# Designing a minibinder for a Sunxiuqinia sigma factor sensor

The target is the sensor of ECF-type sigma factor from Sunxiuqinia.

Target sequence: MKRLILFFLTIATASGFLMAQPNKKHSEDWIQKIKAEKVAFLTQKLELTPGEAQKFWPVYNEFEEKRFEIHMKRREMEWETMDKLEGLNQEQLKKITVDFIGLFQKEADLMKDYNEKFFEVLPAKKVVMLYDMENDFRSHMLREYKDKQKDDKR

Starting binder sequence: DDDDDDDDDEEEEEIAIEIVKKAKKIYKKIKKARKKGKDDDDVDELIDELIYLLQILMPLALDPNNSPMIFFKFKKLLKIMDDDD

Co-folded model of the target and the binder:
């Protein structure tokens, strides 16, 4: 736990740009800190040079913020639809399905646009690795959390 | 079985629910310490632990394979943290 947090913080502070946005609400501040830790993880796993990291991080942060907004909207739509499902007529339900599908298309379009931008700032091999590492970060954090819980219960 | 087995999904949902509870408790400790005039240095470990828990929770809450109830709990937690400061 401490070792992982210190590792990510060390990478982030060495790069110096994780704290560039101080004017957010407190909940937005926490979300920015979460994003910064993921960027630190990716910097290590992709073995980014300092030059690559300087060019990559602004592009990746912009991508992540836009994708986060799409994911939030998709989850809000799912919650609101299930909450009021019984009161929706057939035309409302059809529109909801079209809008939901549209959010998946919007994410795909976002990824297509940023794929080109990633190739401008990273070697092609590292762009391919980037897409693989997205799932690795989540799995790694979950595995460490589960291991921490087993040790604490001993 | 499949790569998206039910066992993994159930475990993730249990972890997410546990983390929401822990994060809310840690946030309340931070808020209480700040009301007593303690500096951020005094609560650094609590802040680090909260960030760590939120790093795990956020992708779980946004994952469409997990219950929308987890997303709702995550959103409520963010609102509590936003409204208090």

The structures and the effects of every sequence change are computed predictions, not measurements.

## The central helix and its neighbours

Is the target predicted to be bound less tightly after changing binder Tyr52 to Ile?

Yes, less tightly. Tyr52, on the binder's second helix, rests against target Met141, while isoleucine finds no steady partner, perhaps because it is too short. Binder Lys22 also loses its hydrogen bond to target Tyr145. The starting design remains the baseline, which only an improved variant replaces.

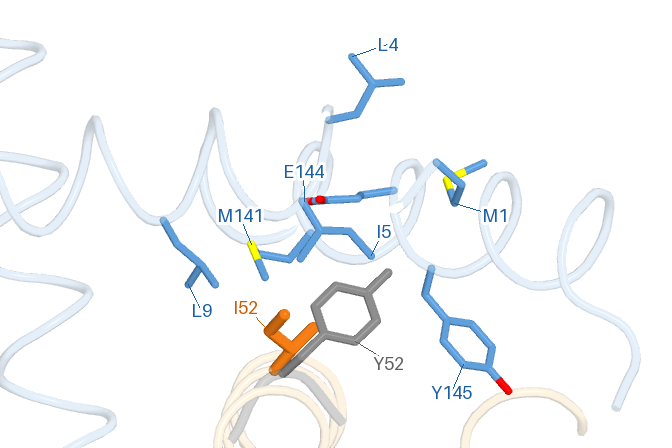
Binder Tyr52 (gray) to Ile (orange), with target residues including Met141, Glu144 and Tyr145 in blue. In every panel, a dashed line is a polar contact in that particular model; some don't hold up in repeat predictions, and the text doesn't count them.

Is predicted binding better after Tyr52 to Ala, Phe71 to Trp and Leu78 to Thr, or not?

No, it is worse. In the baseline, Tyr52 meets target Met141, Phe71 on the third helix lies against target Met72, Arg75 and Glu76, and Leu78 grazes target Ser27 and Ile31. The variant cannot be placed reliably on the target, so contacts cannot show which substitution hurts.

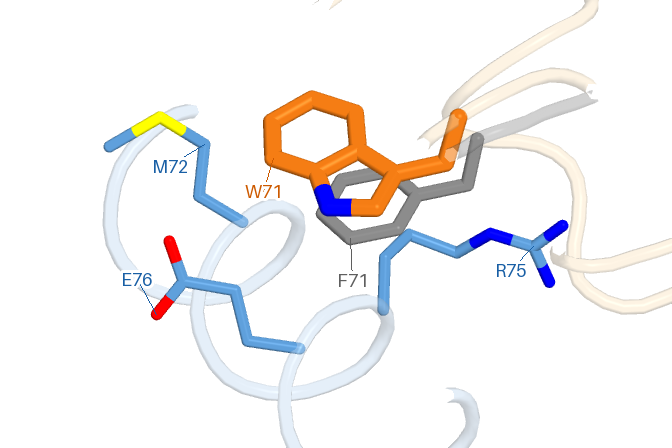
Binder Phe71 to Trp, with target Met72, Arg75 and Glu76.

How is the computed favourability of binding affected by Ile51 to Val, Leu60 to Ala and Phe72 to Gln?

It goes down. Originally, Ile51 touches target Trp30, Lys33 and Glu37, Leu60 meets target Leu142, and Phe72 meets target Trp79. Each substitution removes nonpolar surface, a possible cause, but the variant's placement is too uncertain to tell.

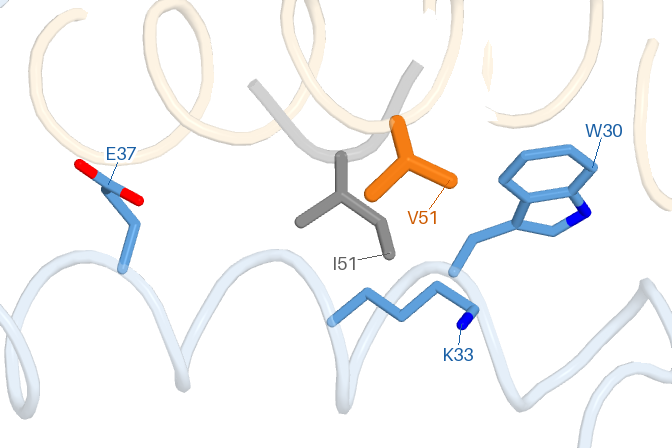
Binder Ile51 to Val, with target Trp30, Lys33 and Glu37.

What's the predicted binding outcome of Glu12 to Gln, Tyr52 to Phe and Asp82 to Lys?

No meaningful shift, so the baseline stays. Phe52 keeps target Met141 and adds Glu144, Tyr145 and Lys148. On the first helix, Gln12 retains target Leu142 but gives up a salt bridge to Arg138, while Lys82 loosens the third helix's contact with target Ser27. Gains and losses may cancel, or each may matter little.

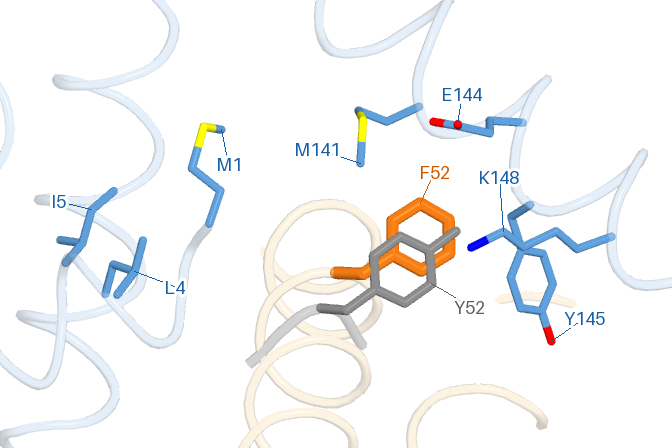
Binder Tyr52 to Phe, with target residues including Met141, Glu144, Tyr145 and Lys148.

Should we expect the target to be bound less tightly after Ile56 to Phe?

No, about equally tightly, and Ile56 stays. Both side chains reach from the second helix to target Met141 and Tyr145, but the ring trades Leu142 for Glu144. The binder shifts, gaining contacts with target His26, Trp30 and Glu78 while its own Leu50, Tyr52 and Leu53 lose theirs. The added bulk seems merely to rearrange the packing.

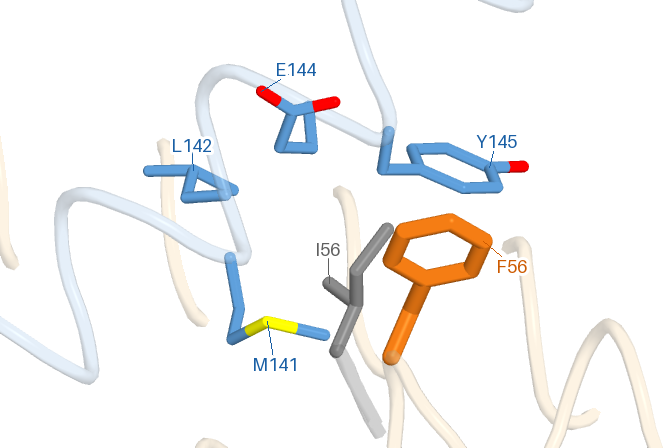
Binder Ile56 to Phe, with target Met141, Leu142, Glu144 and Tyr145.

## The loop and the helix leading into it

Is modelled binding better after Asp63 to Val, or not?

It is worse. Asp63, in the loop after the binder's second helix, forms a salt bridge with target Arg138. Valine still touches the arginine but cannot pair with its charge, which probably explains the decline. Binder Asp82 also parts from target Ser27.

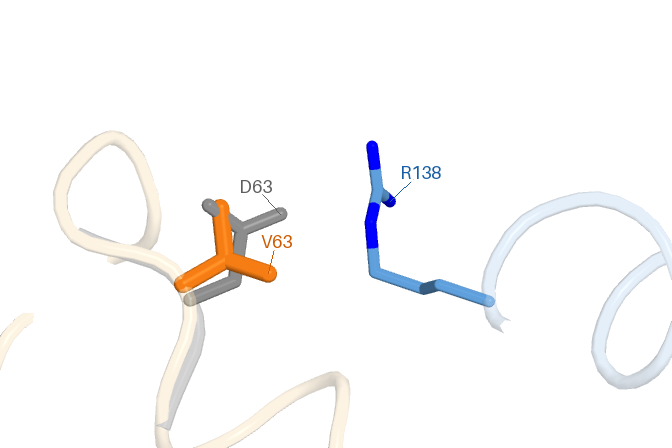
Binder Asp63 to Val, with target Arg138.

How is the predicted thermodynamic favourability of binding affected by Tyr52 to Phe, Gln55 to Met and Phe72 to Gly?

It goes up, and this variant becomes the baseline. Gln55 touches only target Glu37, whereas the flexible, nonpolar methionine also reaches Ile34, Phe137 and Met141. Phe52 again adds target Glu144, Tyr145 and Lys148, and Gly72 nearly lets go of target Trp79. The binder shifts, separating its Pro59 from target Arg138. Wider hydrophobic packing by the second helix plausibly helps, though no substitution is isolated.

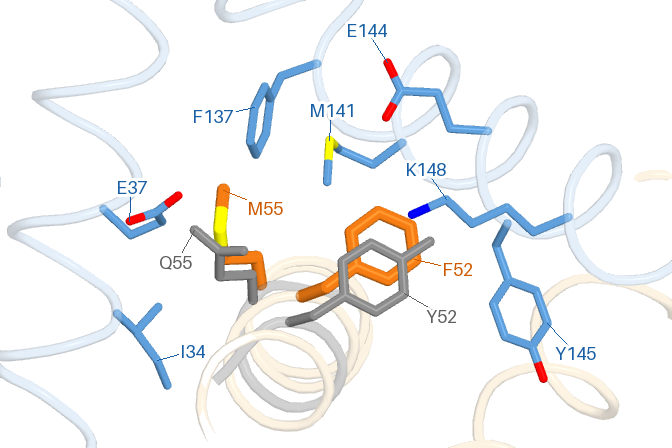
Binder Tyr52 to Phe and Gln55 to Met, with target Ile34, Glu37, Phe137, Met141, Glu144, Tyr145 and Lys148.

What's the expected binding outcome of Asp9 to Asn, Leu60 to Ile and Asn66 to Ile?

An improvement, and all three join the baseline. Position 9 has no steady contact before or after. Ile60 only brushes target Arg138 and Leu142, where leucine sits against Leu142, and loop position 66 keeps its backbone hydrogen bond to target Arg75. Binder Lys75 gains contact with target Trp79, but these small changes do not clearly explain the result.

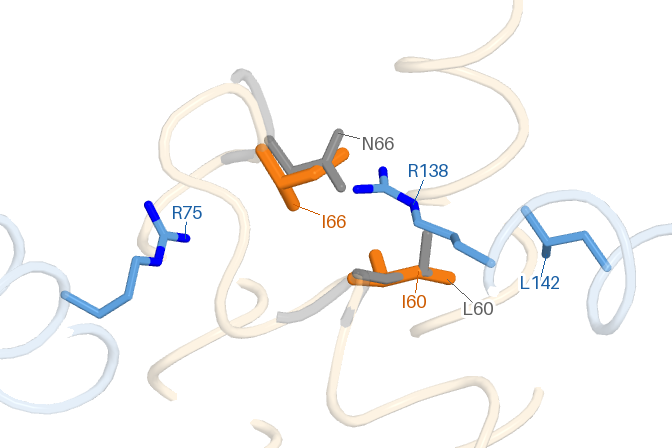
Binder Asn66 to Ile and Leu60 to Ile, with target Arg75, Arg138 and Leu142.

## The flanking helices

Is the target predicted to be held less tightly after Lys75 to Ala, Leu78 to Val and Met81 to Val?

Yes, less tightly. All three shorten side chains on the third helix. Ala75 loses the salt bridge to target Glu76 and the contact with Trp79, touching Met1 instead. Val78 moves from target Ile31 to Leu4, Phe8 and Trp30, while Val81 scarcely reaches Trp30, the methionine's partner. Binder Tyr27 and Ile47 also leave that tryptophan, and binder Glu49 loses a salt bridge to target Lys148. The new contacts apparently fail to compensate.

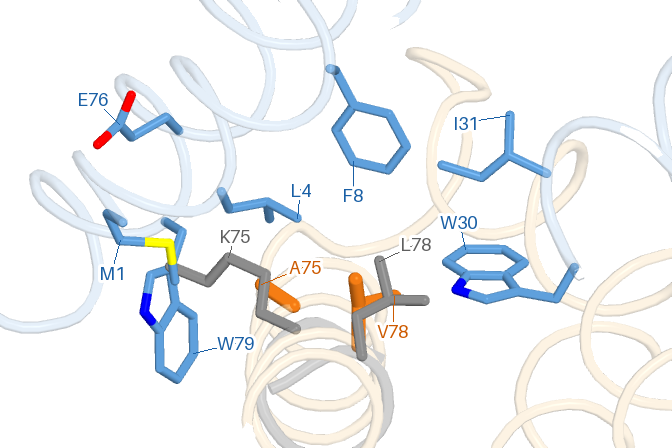
Binder Leu78 to Val and Lys75 to Ala, with target Met1, Leu4, Phe8, Trp30, Ile31, Glu76 and Trp79.

Is computed binding better after Glu12 to Lys, Lys22 to Gly and Ile60 to Val, or not?

No, it is worse. Lys12 keeps target Leu142 but replaces the salt bridge to Arg138 with a potentially repulsive charge. Gly22 loses hydrogen bonds to target Tyr145 and Gln149, and glycine may also loosen the first helix. Either could outweigh Val60's fuller contact with target Leu142.

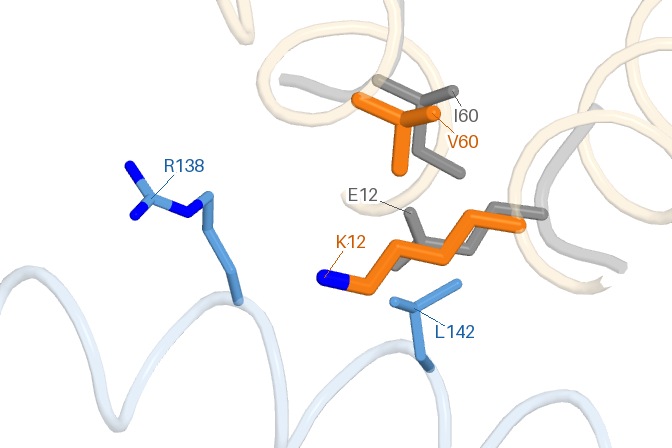
Binder Glu12 to Lys and Ile60 to Val, with target Arg138 and Leu142.

How does the modelled favourability of binding respond to Tyr27 to Leu, Asp63 to His and Met81 to Ala?

It falls. Tyr27 and Met81 both lean on target Trp30, but Leu27 loses that contact and Ala81 keeps only a trace. His63 offers target Arg138 a hydrogen bond in place of a salt bridge, and drops a backbone hydrogen bond to target Arg75. Both sites may contribute.

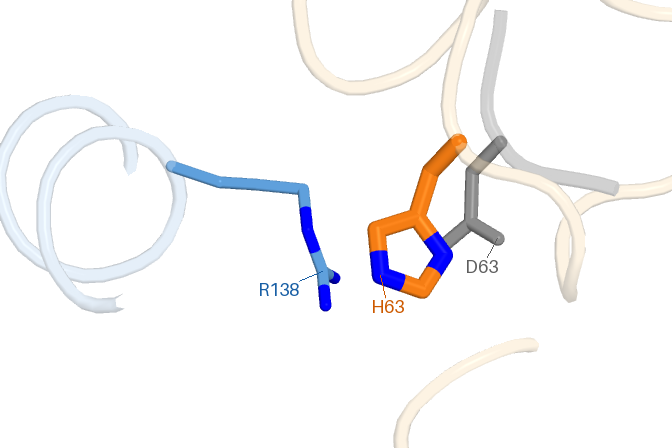
Binder Asp63 to His, with target Arg138.

What's the predicted binding outcome of Phe71 to His?

A reduction. Binder Phe71 spans target Met72, Arg75, Glu76 and Trp79, whereas the smaller, more polar histidine keeps only Arg75 and Trp79. Binder Lys75 loses Trp79 too. This lone substitution suggests that the patch prefers a nonpolar ring.

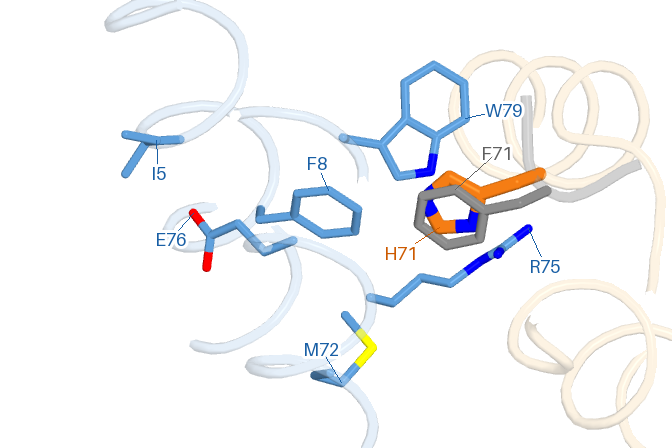
Binder Phe71 to His, with target residues including Met72, Arg75, Glu76 and Trp79.

Should we expect the target to be bound less tightly after Glu12 to Ala?

No, more tightly, and Ala12 enters the baseline. Alanine gives up the salt bridge to target Arg138 and most of the contact with Leu142. However, binder Asn9 now hydrogen-bonds to Arg138, and binder Pro59 settles against target Phe137 and Arg138, although binder Ile56 and Asp63 lose some packing. A small, neutral side chain may leave the arginine room for other partners, which the longer glutamine and lysine would not.

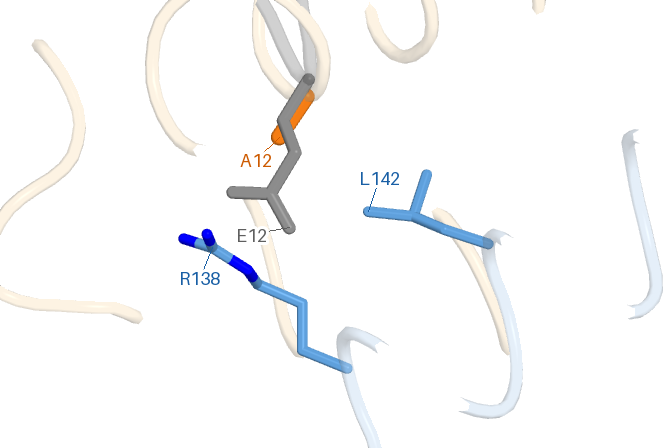
Binder Glu12 to Ala, with target Arg138 and Leu142.

Is predicted binding better after Ile19 to Ala, Lys75 to Met and Ile80 to Ala, or not?

It is worse. Ala19 loses the isoleucine's contact with target Tyr145, and Met75 exchanges the salt bridge to target Glu76 for contact with Met72. Position 80 has no steady partner either way, so the other two substitutions are likelier causes, though an effect on the binder's fold is possible.

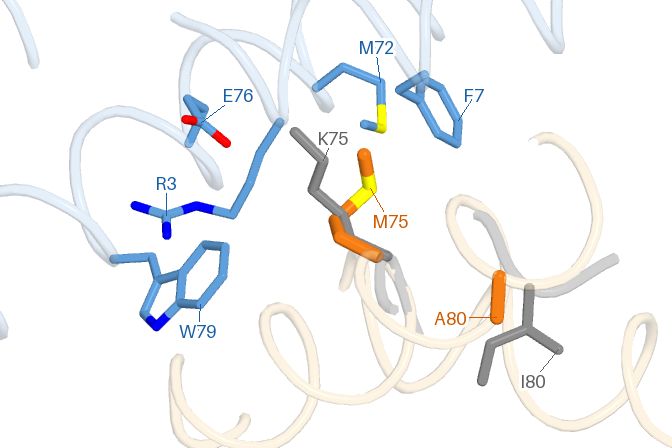
Binder Lys75 to Met and Ile80 to Ala, with target residues including Met72, Glu76 and Trp79.

## Around target Arg138 and Trp30

How is the computed favourability of binding affected by Asp63 to His, Met69 to Phe and Asp82 to Phe?

It drops sharply. His63 still touches target Arg138 but loses the salt bridge, along with the backbone hydrogen bond to target Arg75. Neighbouring binder Pro64 leaves target Phe104. Phe82 lies against target Ser27, Trp30 and Ile31, where aspartate only skims His26, and position 69 makes no steady contact either way. The disturbed loop may contribute, but the contacts do not explain the size of the drop.

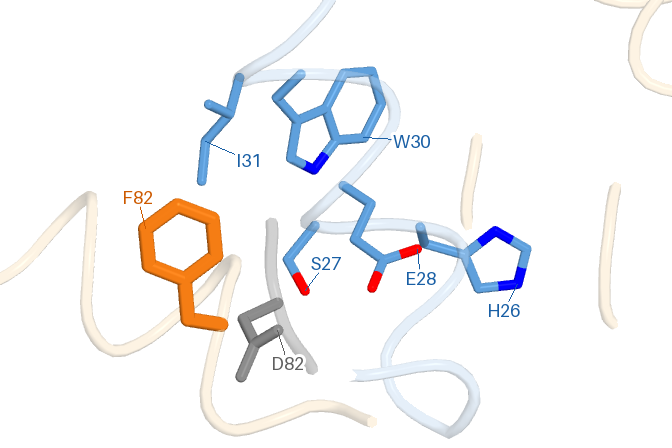
Binder Asp82 to Phe, with target His26, Ser27, Glu28, Trp30 and Ile31.

What's the expected binding outcome of Glu11 to Leu, Ile47 to Gly and Ile60 to Val?

A reduction. Leu11 cannot keep the salt bridge to target Lys146, Gly47 loses target Trp30, and Val60 retains target Arg138 but not Leu142. Binder Phe52 and Leu54 also lose target Met141 and Ile34, respectively. Lost charge pairing and thinner packing are both plausible causes.

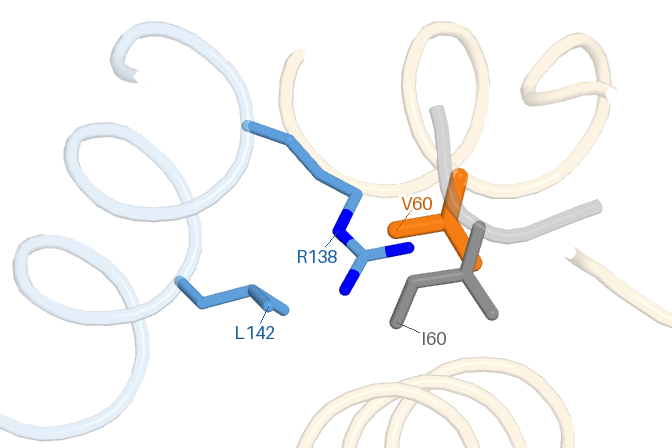
Binder Ile60 to Val, with target Arg138 and Leu142.

Is the target predicted to be bound less tightly after Asp8 to Glu, Glu14 to Arg and Asp63 to His?

Yes, less tightly. Where Asp8 hardly reaches target Arg138, the longer Glu8 forms a salt bridge with it and a hydrogen bond to target Ser139. Position 14 remains without a steady partner. His63 keeps the backbone bond to target Arg75 but touches Arg138 without a salt bridge, and binder Pro64 again leaves target Phe104. A charge pair from the first helix seems not to replace the loop's.

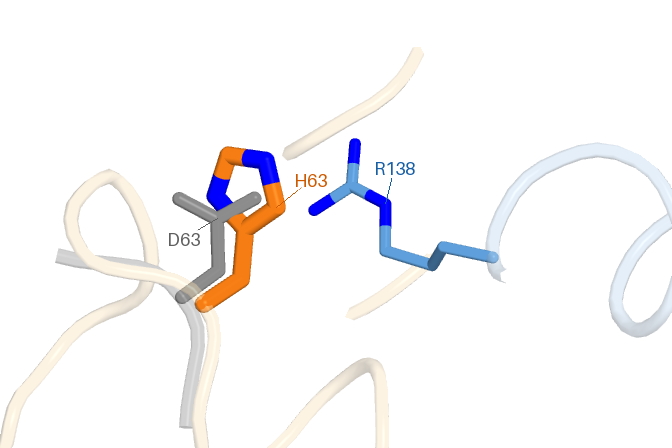
Binder Asp63 to His, with target Arg138.

## The whole interface

The best design is the baseline reached with Glu12 to Ala, which also carries Asp9 to Asn, Tyr52 to Phe, Gln55 to Met, Leu60 to Ile, Asn66 to Ile and Phe72 to Gly. Its predicted binding is far better than the starting design's, and its interface is modelled with confidence.

Final binder sequence: DDDDDDDDNEEAEEIAIEIVKKAKKIYKKIKKARKKGKDDDDVDELIDELIFLLMILMPIALDPNISPMIFGKFKKLLKIMDDDD

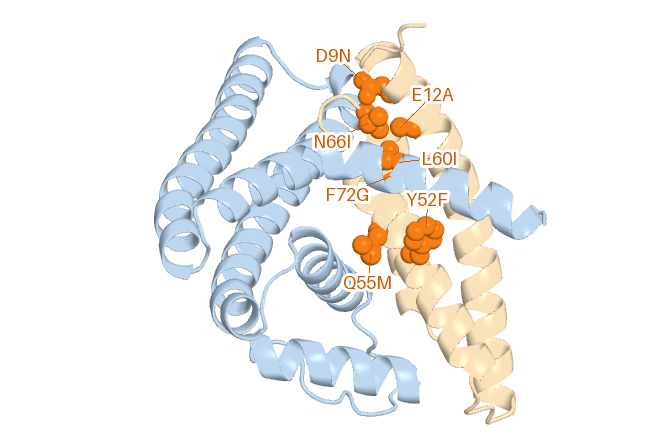
The final complex, with the target pale blue, the binder pale orange and side chains that differ from the start as orange spheres.

The predictions favour a largely nonpolar second helix. Binder Phe52, Met55, Ile56, Pro59 and Ile60 cover the target helix from Phe137 to Lys148, while binder Met58 and Leu62 meet target Phe68. Binder Tyr27, Ile47, Leu50 and Met81 surround target Trp30, and binder Ile15 and Ile19 rest on target Tyr145. At binder position 71, phenylalanine is preferred to histidine against target Met72 and Trp79.

Among polar contacts, they favour aspartate at binder position 63 opposite target Arg138, with a small alanine at 12 and Asn9 nearby. The best design also retains the loop's backbone hydrogen bonds to target Arg75, and pairs binder Glu11 with target Lys146, binder Lys75 with target Glu76, and binder Lys22 with target Tyr145 and Gln149.

The predictions argue against replacing binder Asp63 or dropping the aromatic ring at 52. With less certainty, since the substitutions come in groups, they also disfavour trimming side chains around target Trp30 and Tyr145 or removing the charges at binder positions 11 and 75.